Substitutions in a nanobody directed against a stress-response A/B barrel protein

The target was a stress-response A/B barrel domain-containing protein from leotiomyceta, with the sequence: MSIITHIVLFQFKADASPEAVKDVCTRMLALRENCLHPTSQKPYILTSSGGVDNSIEGIQNGITHAFVVKFASTEDRDYYVNKDPAHRTFVQSLDGVIEKAQVVDFTGGVF

The starting binder was a nanobody (VHH), with the sequence: DVQLVESGGGLVQAGGSLRLSCAASGFTFSDYNMYWGRQAPGKGREWVSGISDDGRVKAYASSVKGRFTISRDNAKNTLYLQMNNLKPEDTALYYCARFDYRGLTGGKNYWGQGTQVTVSS

Computed backbone of the complex, before any changes:
């Protein structure tokens, strides 16, 4: 019903290898294929994209990468965050690679 | 207070096996996903394996897949790591950790002191 936009910001550790960074980014994007709805067993993430920060204002505050994920409903977003085993094992695997993460979610046009 | 106490490390020859245990207290163990990590001398932490709160979903780093098996016993508040076919590059301090989204904010880490595993050639 209402599309949820889920924004994820990562600060990778300064000493993280380029290979470790690429691996995390690849696996983050692969969640669209790997996260399956518990009933239909089909992918439920509408879109997912991301990239390295290339902003010019100089106010990224240490953030190195950003991802934008969209869900068709709050129910799908809640499952992703709270229960989805592919997502939860992905988040565990960030230990030792990222310095911090930030998350902001919104419904378009709701202020 | 959250406490995680690892045990079962030691010196083992290459090709051998060890089983690590992590005793958890101070929280409702069955509500949390858990994972094992390791840190070799002079290197950063490396995630090794994770397990969902109900034990149904397990994941492994590529370097250990097929050799290590994670499990948990929620009745005993204990996390396990069975390590088979050990290699010298598995030498590290192994620690268990409670997954918590708050750990991603640059704040508290909920992990134990670790148990040393040393694999001789």
């Amino acid at each position: 019903m209402s599309i949820i936009t889920h924004i994820v910001l990562f600060q990778f550790k300064a000493d993280a290898s380029p290979e470790a960074v690429k691996d995390v980014c690849t696996r983050m994007l692969a969640l669209r294929e790997n996260c399956l709805h518990p009933t239909s067993q089909k992918p439920y993430i509408l879109t997912s994209s991301g990239g390295v920060d290339n902003s010019i204002e100089g106010i990224q505050n240490g953030i190195t990468h950003a991802f934008v994920v969209k869900f068709a409903s709050t129910e799908d977003r809640d499952y992703y965050v709270n229960k989805d085993p592919a997502h939860r094992t992905f988040v565990q695997s960030l230990d030792g690679v990222i310095e911090k993460a930030q998350v902001v979610d919104f419904t378009g046009g709701v202020f | 207070d959250v406490q995680l106490v690892e045990s079962g490390g030691g010196l083992v020859q290459a090709g051998g096996s060890l089983r690590l245990s992590c005793a958890a207290s101070g929280f409702t163990f069955s509500d949390y996903n858990m994972y094992w990590g390791r840190q070799a001398p002079g290197k950063g932490r490396e995630w090794v394996s994770g397990i969902s709160d109900d034990g149904r979903v397990k994941a492994y780093a590529s370097s250990v897949k097929g050799r290590f098996t994670i499990s948990r016993d929620n009745a005993k508040n204990t996390l396990y790591l069975q390590m088979n076919n050990l290699k010298p590059e598995d030498t590290a301090l192994y620690y268990c950790a409670r997954f918590d989204y708050r750990g991603l904010t640059g704040g508290k880490n909920y992990w134990g002191q670790g148990t040393q595993v040393t694999v001789s050639s």

Residues are numbered sequentially along each chain, not by an antibody scheme. None of these binders was made or assayed; all structures and binding effects are computed predictions.

The site centered on a largely helical stretch of the target, from Val81 to Ser93, with Asp95 in the following loop and strand residues alongside. It offered nonpolar side chains such as Pro85 and Val91 among polar and charged ones such as His87, Arg88, Thr89 and Gln92. The nanobody met it with all three CDR loops and part of its framework. The starting sequence served as the first lead, and each design was built on the current lead and compared with it.

The first design carried Y101M in CDR3. Binder Tyr101 had rested against target Val81, His87 and Val91, hydrogen bonding to His87 and the Val81 backbone. The predicted verdict on Y101M was greatly reduced binding. The variant could not be placed reliably on the target. Methionine has neither a ring nor a hydroxyl, so it probably could not reproduce the tyrosine's mix of packing and hydrogen bonding.

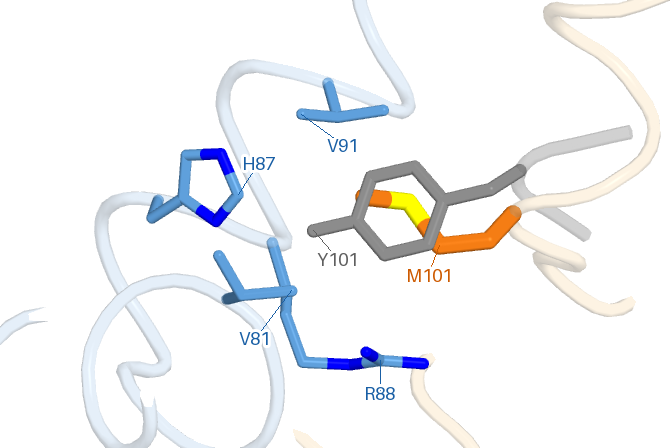
Y101M is shown near target Val81, His87, Arg88 and Val91, with the old side chain gray, the new one orange and target residues blue. Dashes in these pictures mark polar contacts in a single prediction; the discussion ignores those that don't recur across predictions.

The next design paired Y35K with Y101D. Besides replacing Tyr101, it removed CDR1 Tyr35, which lay against target Gln92 and Asp95 and hydrogen bonded to the latter. Grafting the pair onto the current lead loosened its modelled grip. No dependable binding geometry emerged. Trading aromatic rings for charges plausibly cost packing, though neither substitution could be blamed alone.

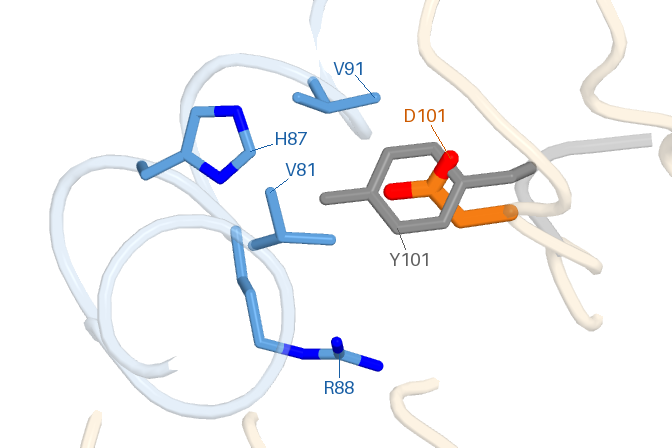
Y101D is laid onto the earlier pose, near target Val81, His87, Arg88 and Val91.

M34Y changed a CDR1 methionine that only grazed target Gln92. With M34Y, the binder was predicted to bind far less tightly, and its placement became uncertain. This position usually points into the nanobody core, so a rigid ring may have disturbed the support for CDR1.

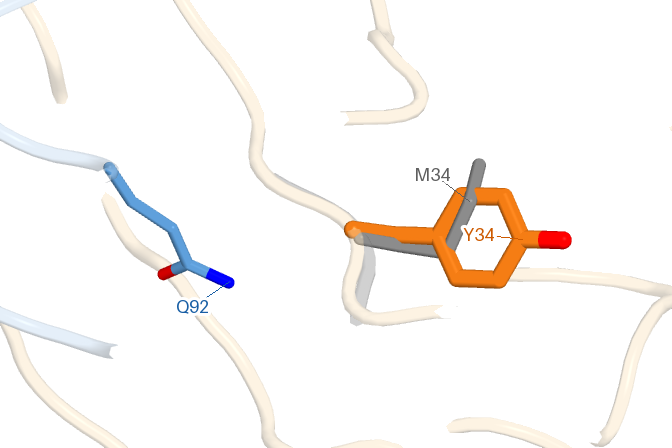
M34Y is laid onto the earlier pose, near target Gln92.

G50T and G106F replaced CDR2 Gly50, which brushed target Gln92, and CDR3 Gly106, which brushed target Glu99 and Lys100. The computed verdict was much weaker binding. There was no well-defined complex to inspect. Glycine permits close approach and unusual backbone angles, and either property may have been lost.

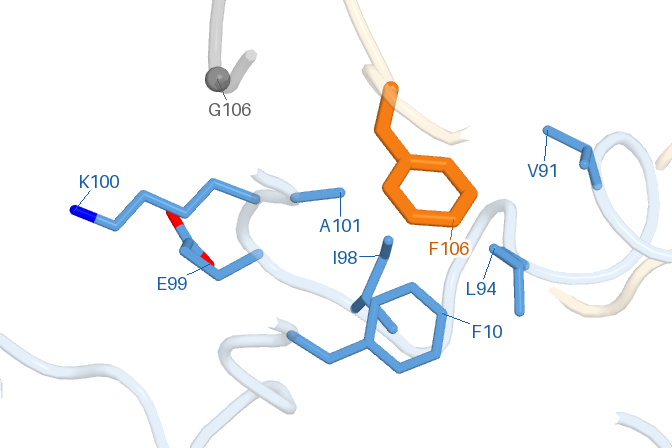
G106F is laid onto the earlier pose, near target residues including Phe10, Glu99 and Lys100.

Y101W and T105I altered CDR3 at the tyrosine that met target Val81, His87 and Val91, and at a threonine that skimmed target Lys100 and Ala101. Adding them to the current lead greatly loosened its predicted grip. The binder found no convincing orientation. Tryptophan is bulkier than tyrosine and lacks its hydroxyl, a possible cause, but Ile105 may also have contributed.

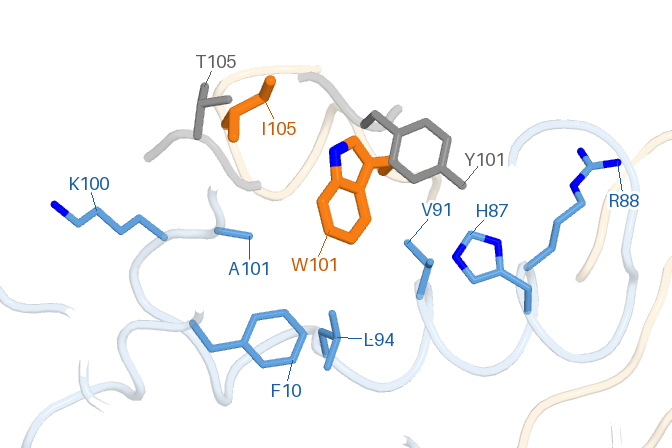
Y101W and T105I are shown with target residues including His87, Val91, Lys100 and Ala101.

N33E replaced a CDR1 asparagine that lay against target Arg88. With N33E, the binder was predicted to bind far more tightly, and this design became the current lead. Glu33 formed a salt bridge with Arg88, suggesting that the gain came from giving a positive side chain a negative partner. Elsewhere, binder Trp47 gained contact with target Arg27 and a hydrogen bond to Gln92, and binder Val57 reached target Ala86. Binder Tyr35 and Tyr101 gave up some packing, and Leu104 lost its backbone hydrogen bond to target Ala101.

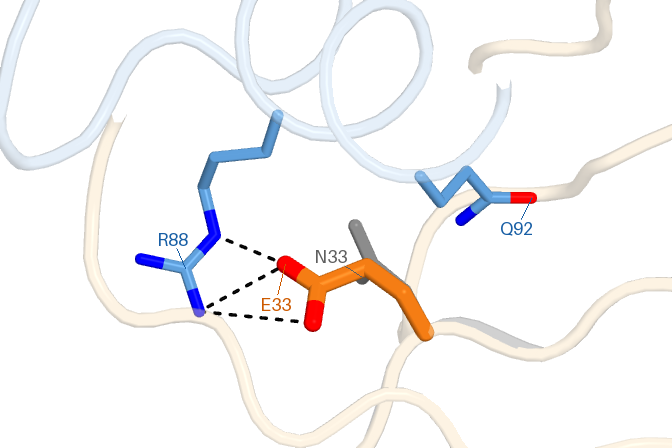
N33E is shown near target Arg88 and Gln92, with the old binder laid onto the new pose.

E33D and L104I shortened the acid paired with target Arg88 and reshaped a CDR3 leucine that now touched target Val8, Phe10 and Val103. The predicted verdict was improved binding, and both were carried forward into the current lead. Asp33 kept the salt bridge, while Ile104 retained only the packing against Val103. Binder Asp53 in CDR2 now also paired with Arg88, and Tyr101 again leaned on target His87. The shorter acid may have let both aspartates share the arginine, although the substitutions were not tried separately.

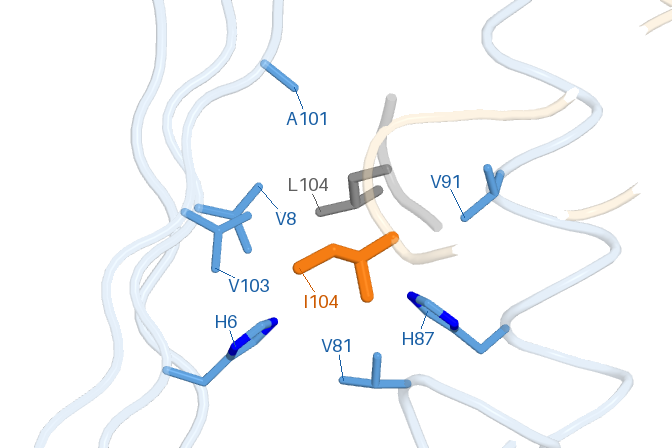
L104I is shown with target residues including Val8, Val91 and Val103.

D33T removed the binder's Asp33 carboxylate from its pairing with target Arg88. Grafting it onto the current lead sharply loosened the modelled grip. Thr33 made only glancing contact with target Arg88, Thr89 and Gln92, and the salt bridge from binder Asp53 vanished too. Since threonine is similar in size to aspartate, the missing charge was the likely cause.

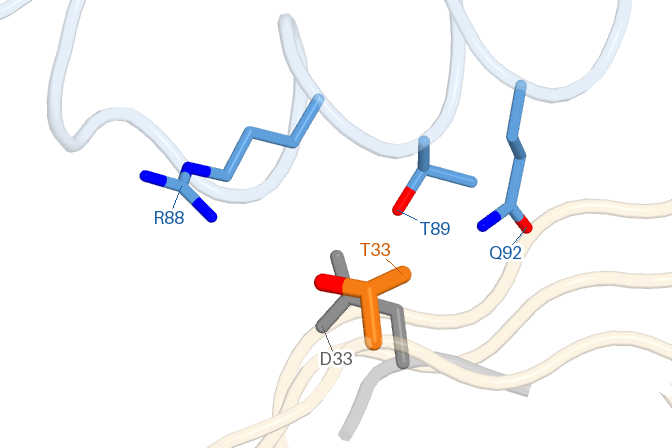
D33T is shown with target Arg88, Thr89 and Gln92.

G50D and I104Y changed the glycine lying near target Thr89 and Gln92 and the isoleucine resting on target Val103. With both, the binder was expected to bind far less tightly. Its position on the target was unresolved. A carboxylate in a cramped space or an oversized ring beside the target strand could each have been responsible.

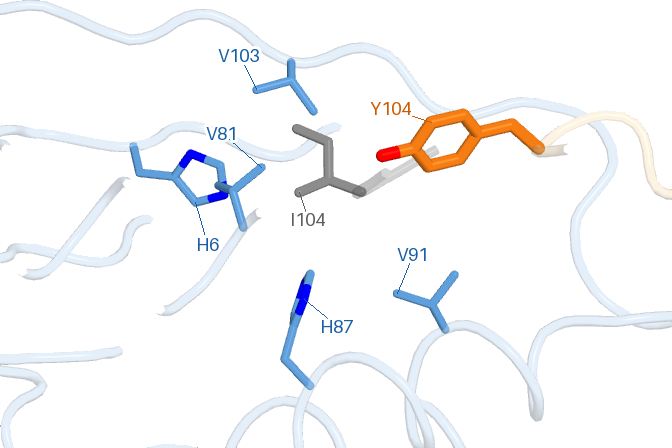
I104Y is laid onto the earlier pose, near target residues including His87, Val91 and Val103.

S52Q and N109Y replaced CDR2 Ser52, at the fringe of target Pro85, Arg88 and Thr89, and CDR3 Asn109, at the fringe of target Asp95. The computed verdict was greatly reduced binding. Gln52 settled against Pro85 and Tyr109 against Asp95, while binder Val57 left target Ala86. These contacts did not readily explain so large a loss.

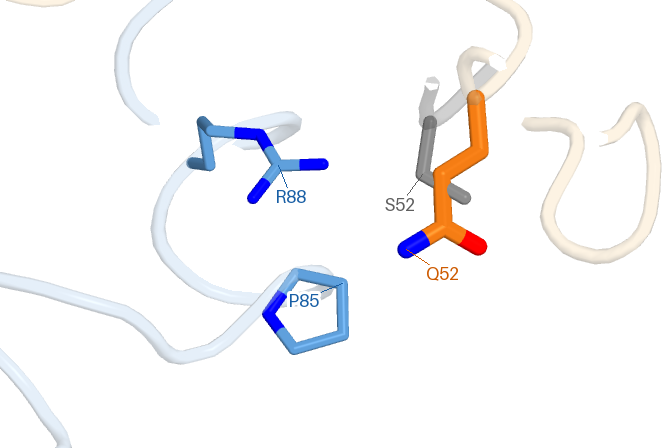
S52Q is shown with target Pro85 and Arg88.

M34L and S52Y changed the methionine that grazed target Gln92 and the same serine near target Pro85, Arg88 and Thr89. Introducing them into the current lead greatly weakened its predicted hold. No trustworthy arrangement of the complex resulted. Both larger residues tried at position 52 accompanied losses, which suggested limited room, but each came with another substitution.

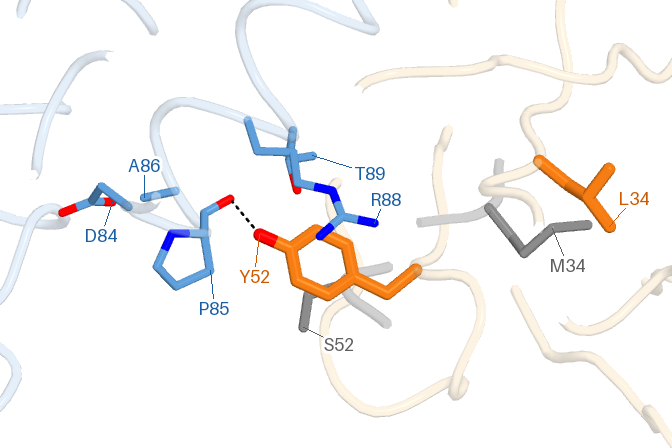
S52Y and M34L are shown with target residues including Pro85, Arg88 and Thr89.

Y101W was next combined with G106L. In the current lead, Tyr101 kept its hydrogen bonds and touched target Val81, His87, Arg88 and Val91, while Gly106 just reached Val91. With this pair, the modelled binder appeared to bind far less tightly. It shifted on the target, leaving Trp101 against only Val91 and Leu106 without a steady partner. New packing arose elsewhere, but the losses included the salt bridge from binder Asp53 to Arg88. An aromatic ring alone seemed insufficient at position 101, though the glycine replacement confounded that reading.

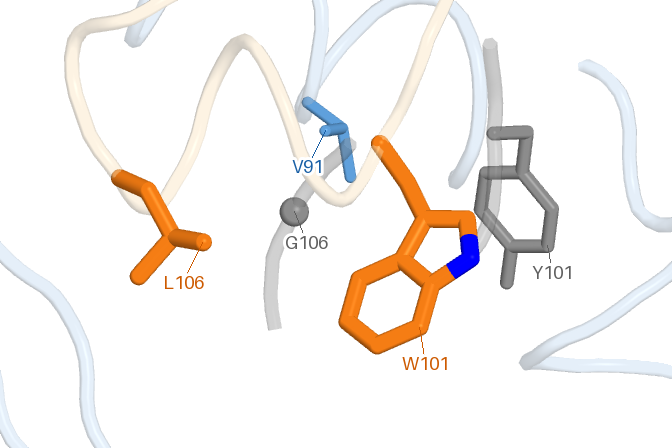
Y101W and G106L are shown near target Val91, with the old binder laid onto the new pose.

G103Y and G106A replaced CDR3 glycines that lightly touched target Val91 and, for Gly103, Val81. The predicted verdict was much weaker binding. Neither new side chain engaged the target consistently. Binder Ala59 gained contact with target Thr89, but Tyr101 lost its hydrogen bonds and its packing against Val81. One or both glycines probably allowed the loop shape that positioned the tyrosine.

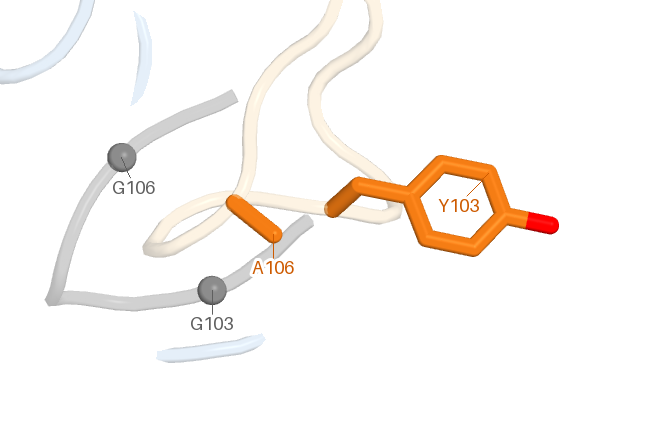
G103Y and G106A are shown with the old binder laid onto the new pose.

G50N changed only the glycine near target Thr89 and Gln92. Grafting it onto the current lead greatly loosened the computed grip. Asn50 pressed against Thr89 and hydrogen bonded to its backbone. However, hydrogen bonds from binder Trp47 to target Gln92 and from the binder's Ser62 backbone to target Asp23 disappeared, as did the packing of Tyr101 against target His87. A side chain here likely acted as a wedge, making a local contact at the expense of the wider fit.

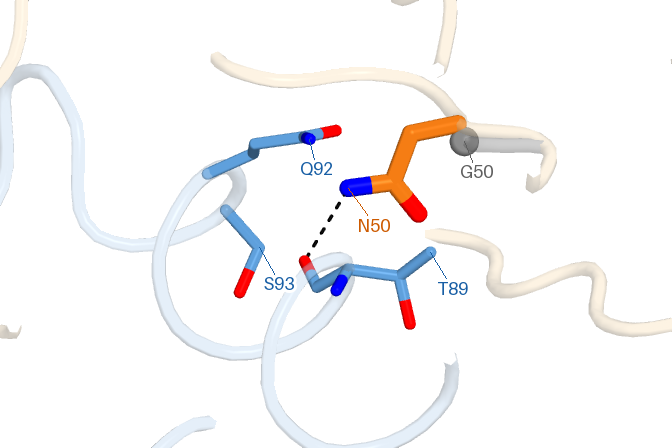
G50N is shown with target Thr89, Gln92 and Ser93.

D33Y and N109D replaced the aspartate paired with target Arg88 and the asparagine bordering target Asp95. With these substitutions, the binder was predicted to bind less tightly. Tyr33 spread across target Pro85, Arg88 and Thr89, but Arg88 lost its salt bridges to the binder, and Asp109 put a negative charge close to Asp95. Lost attraction and added repulsion may both have outweighed the new packing.

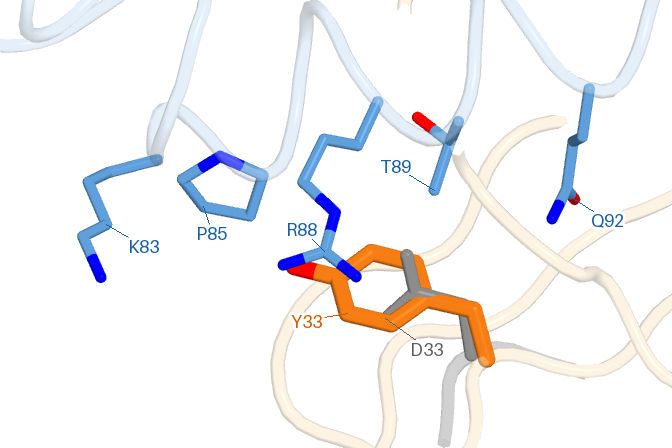
D33Y is shown with target residues including Pro85, Arg88 and Thr89.

I104S exchanged the isoleucine resting on target Val103 for a small polar residue. The predicted verdict was essentially unchanged binding, and the current lead was retained. Ser104 only skimmed Val103 and nearby target residues. Nonpolar packing here evidently contributed little, hinting that E33D had mattered more than L104I in their joint gain.

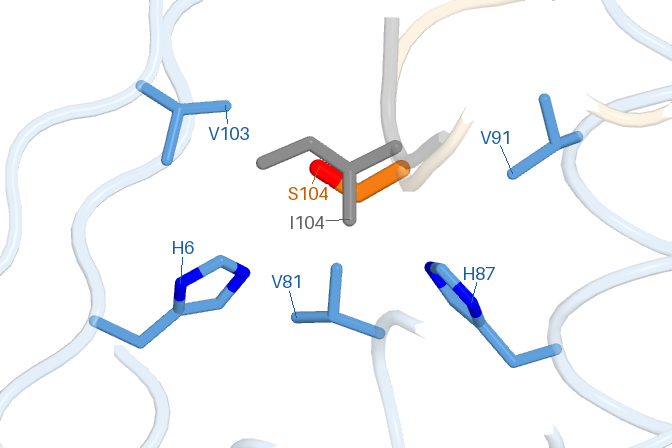
I104S is shown with target His6, Val81, His87, Val91 and Val103.

Y35Q and G50L replaced the tyrosine that touched target Gln92 and hydrogen bonded to Asp95, along with the glycine near target Thr89 and Gln92. Adding them to the current lead greatly loosened its modelled grip. The binder could not be positioned with confidence. Crowding at position 50 would fit every substitution tried there, although losing Tyr35 may have added to the damage.

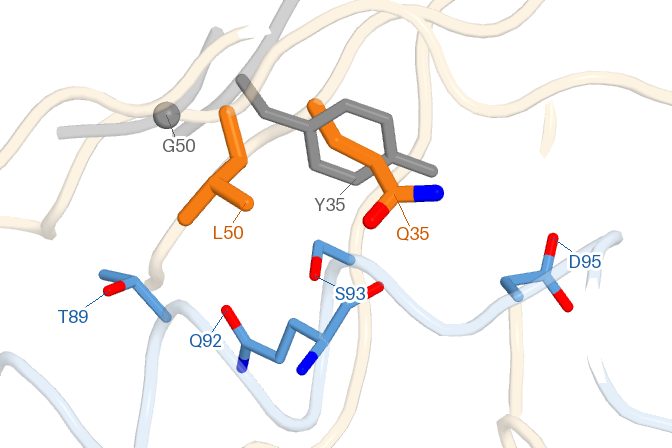
Y35Q and G50L are shown with target Thr89, Gln92, Ser93 and Asp95.

The best design overall differed from the start by N33D and L104I, and it was predicted to bind far better, with a confidently modelled interface. Its sequence was: DVQLVESGGGLVQAGGSLRLSCAASGFTFSDYDMYWGRQAPGKGREWVSGISDDGRVKAYASSVKGRFTISRDNAKNTLYLQMNNLKPEDTALYYCARFDYRGITGGKNYWGQGTQVTVSS

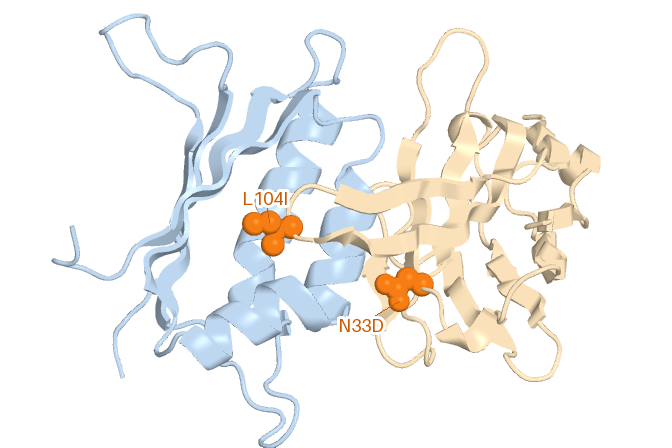
The whole final complex is shown with the target pale blue, the binder pale orange and the substituted side chains, Asp33 and Ile104, as orange spheres.

The predictions favored a binder that offered negative charge to target Arg88, through an acid at position 33 supported by Asp53. They also favored tyrosine at binder position 101, where it could pack among target Val81, His87, Arg88 and Val91 while hydrogen bonding to His87 and the Val81 backbone. The binder's aromatic Tyr35, Trp47 and Phe99 surrounded target Gln92, its Tyr35 and Arg45 engaged target Asp95, and its Val57 covered target Pro85 and Ala86, although none of these was varied alone. Binder position 104 accepted either isoleucine or serine.

The predictions disfavored neutral residues at binder position 33, replacement of Tyr101, a side chain at Gly50 and a bulky ring at Met34. Paired substitutions argued less firmly against enlarging binder Ser52, Gly103 or Gly106, or placing an acid near target Asp95. On this target, matching charge and keeping small residues around the main contacts were predicted to serve better than adding bulk.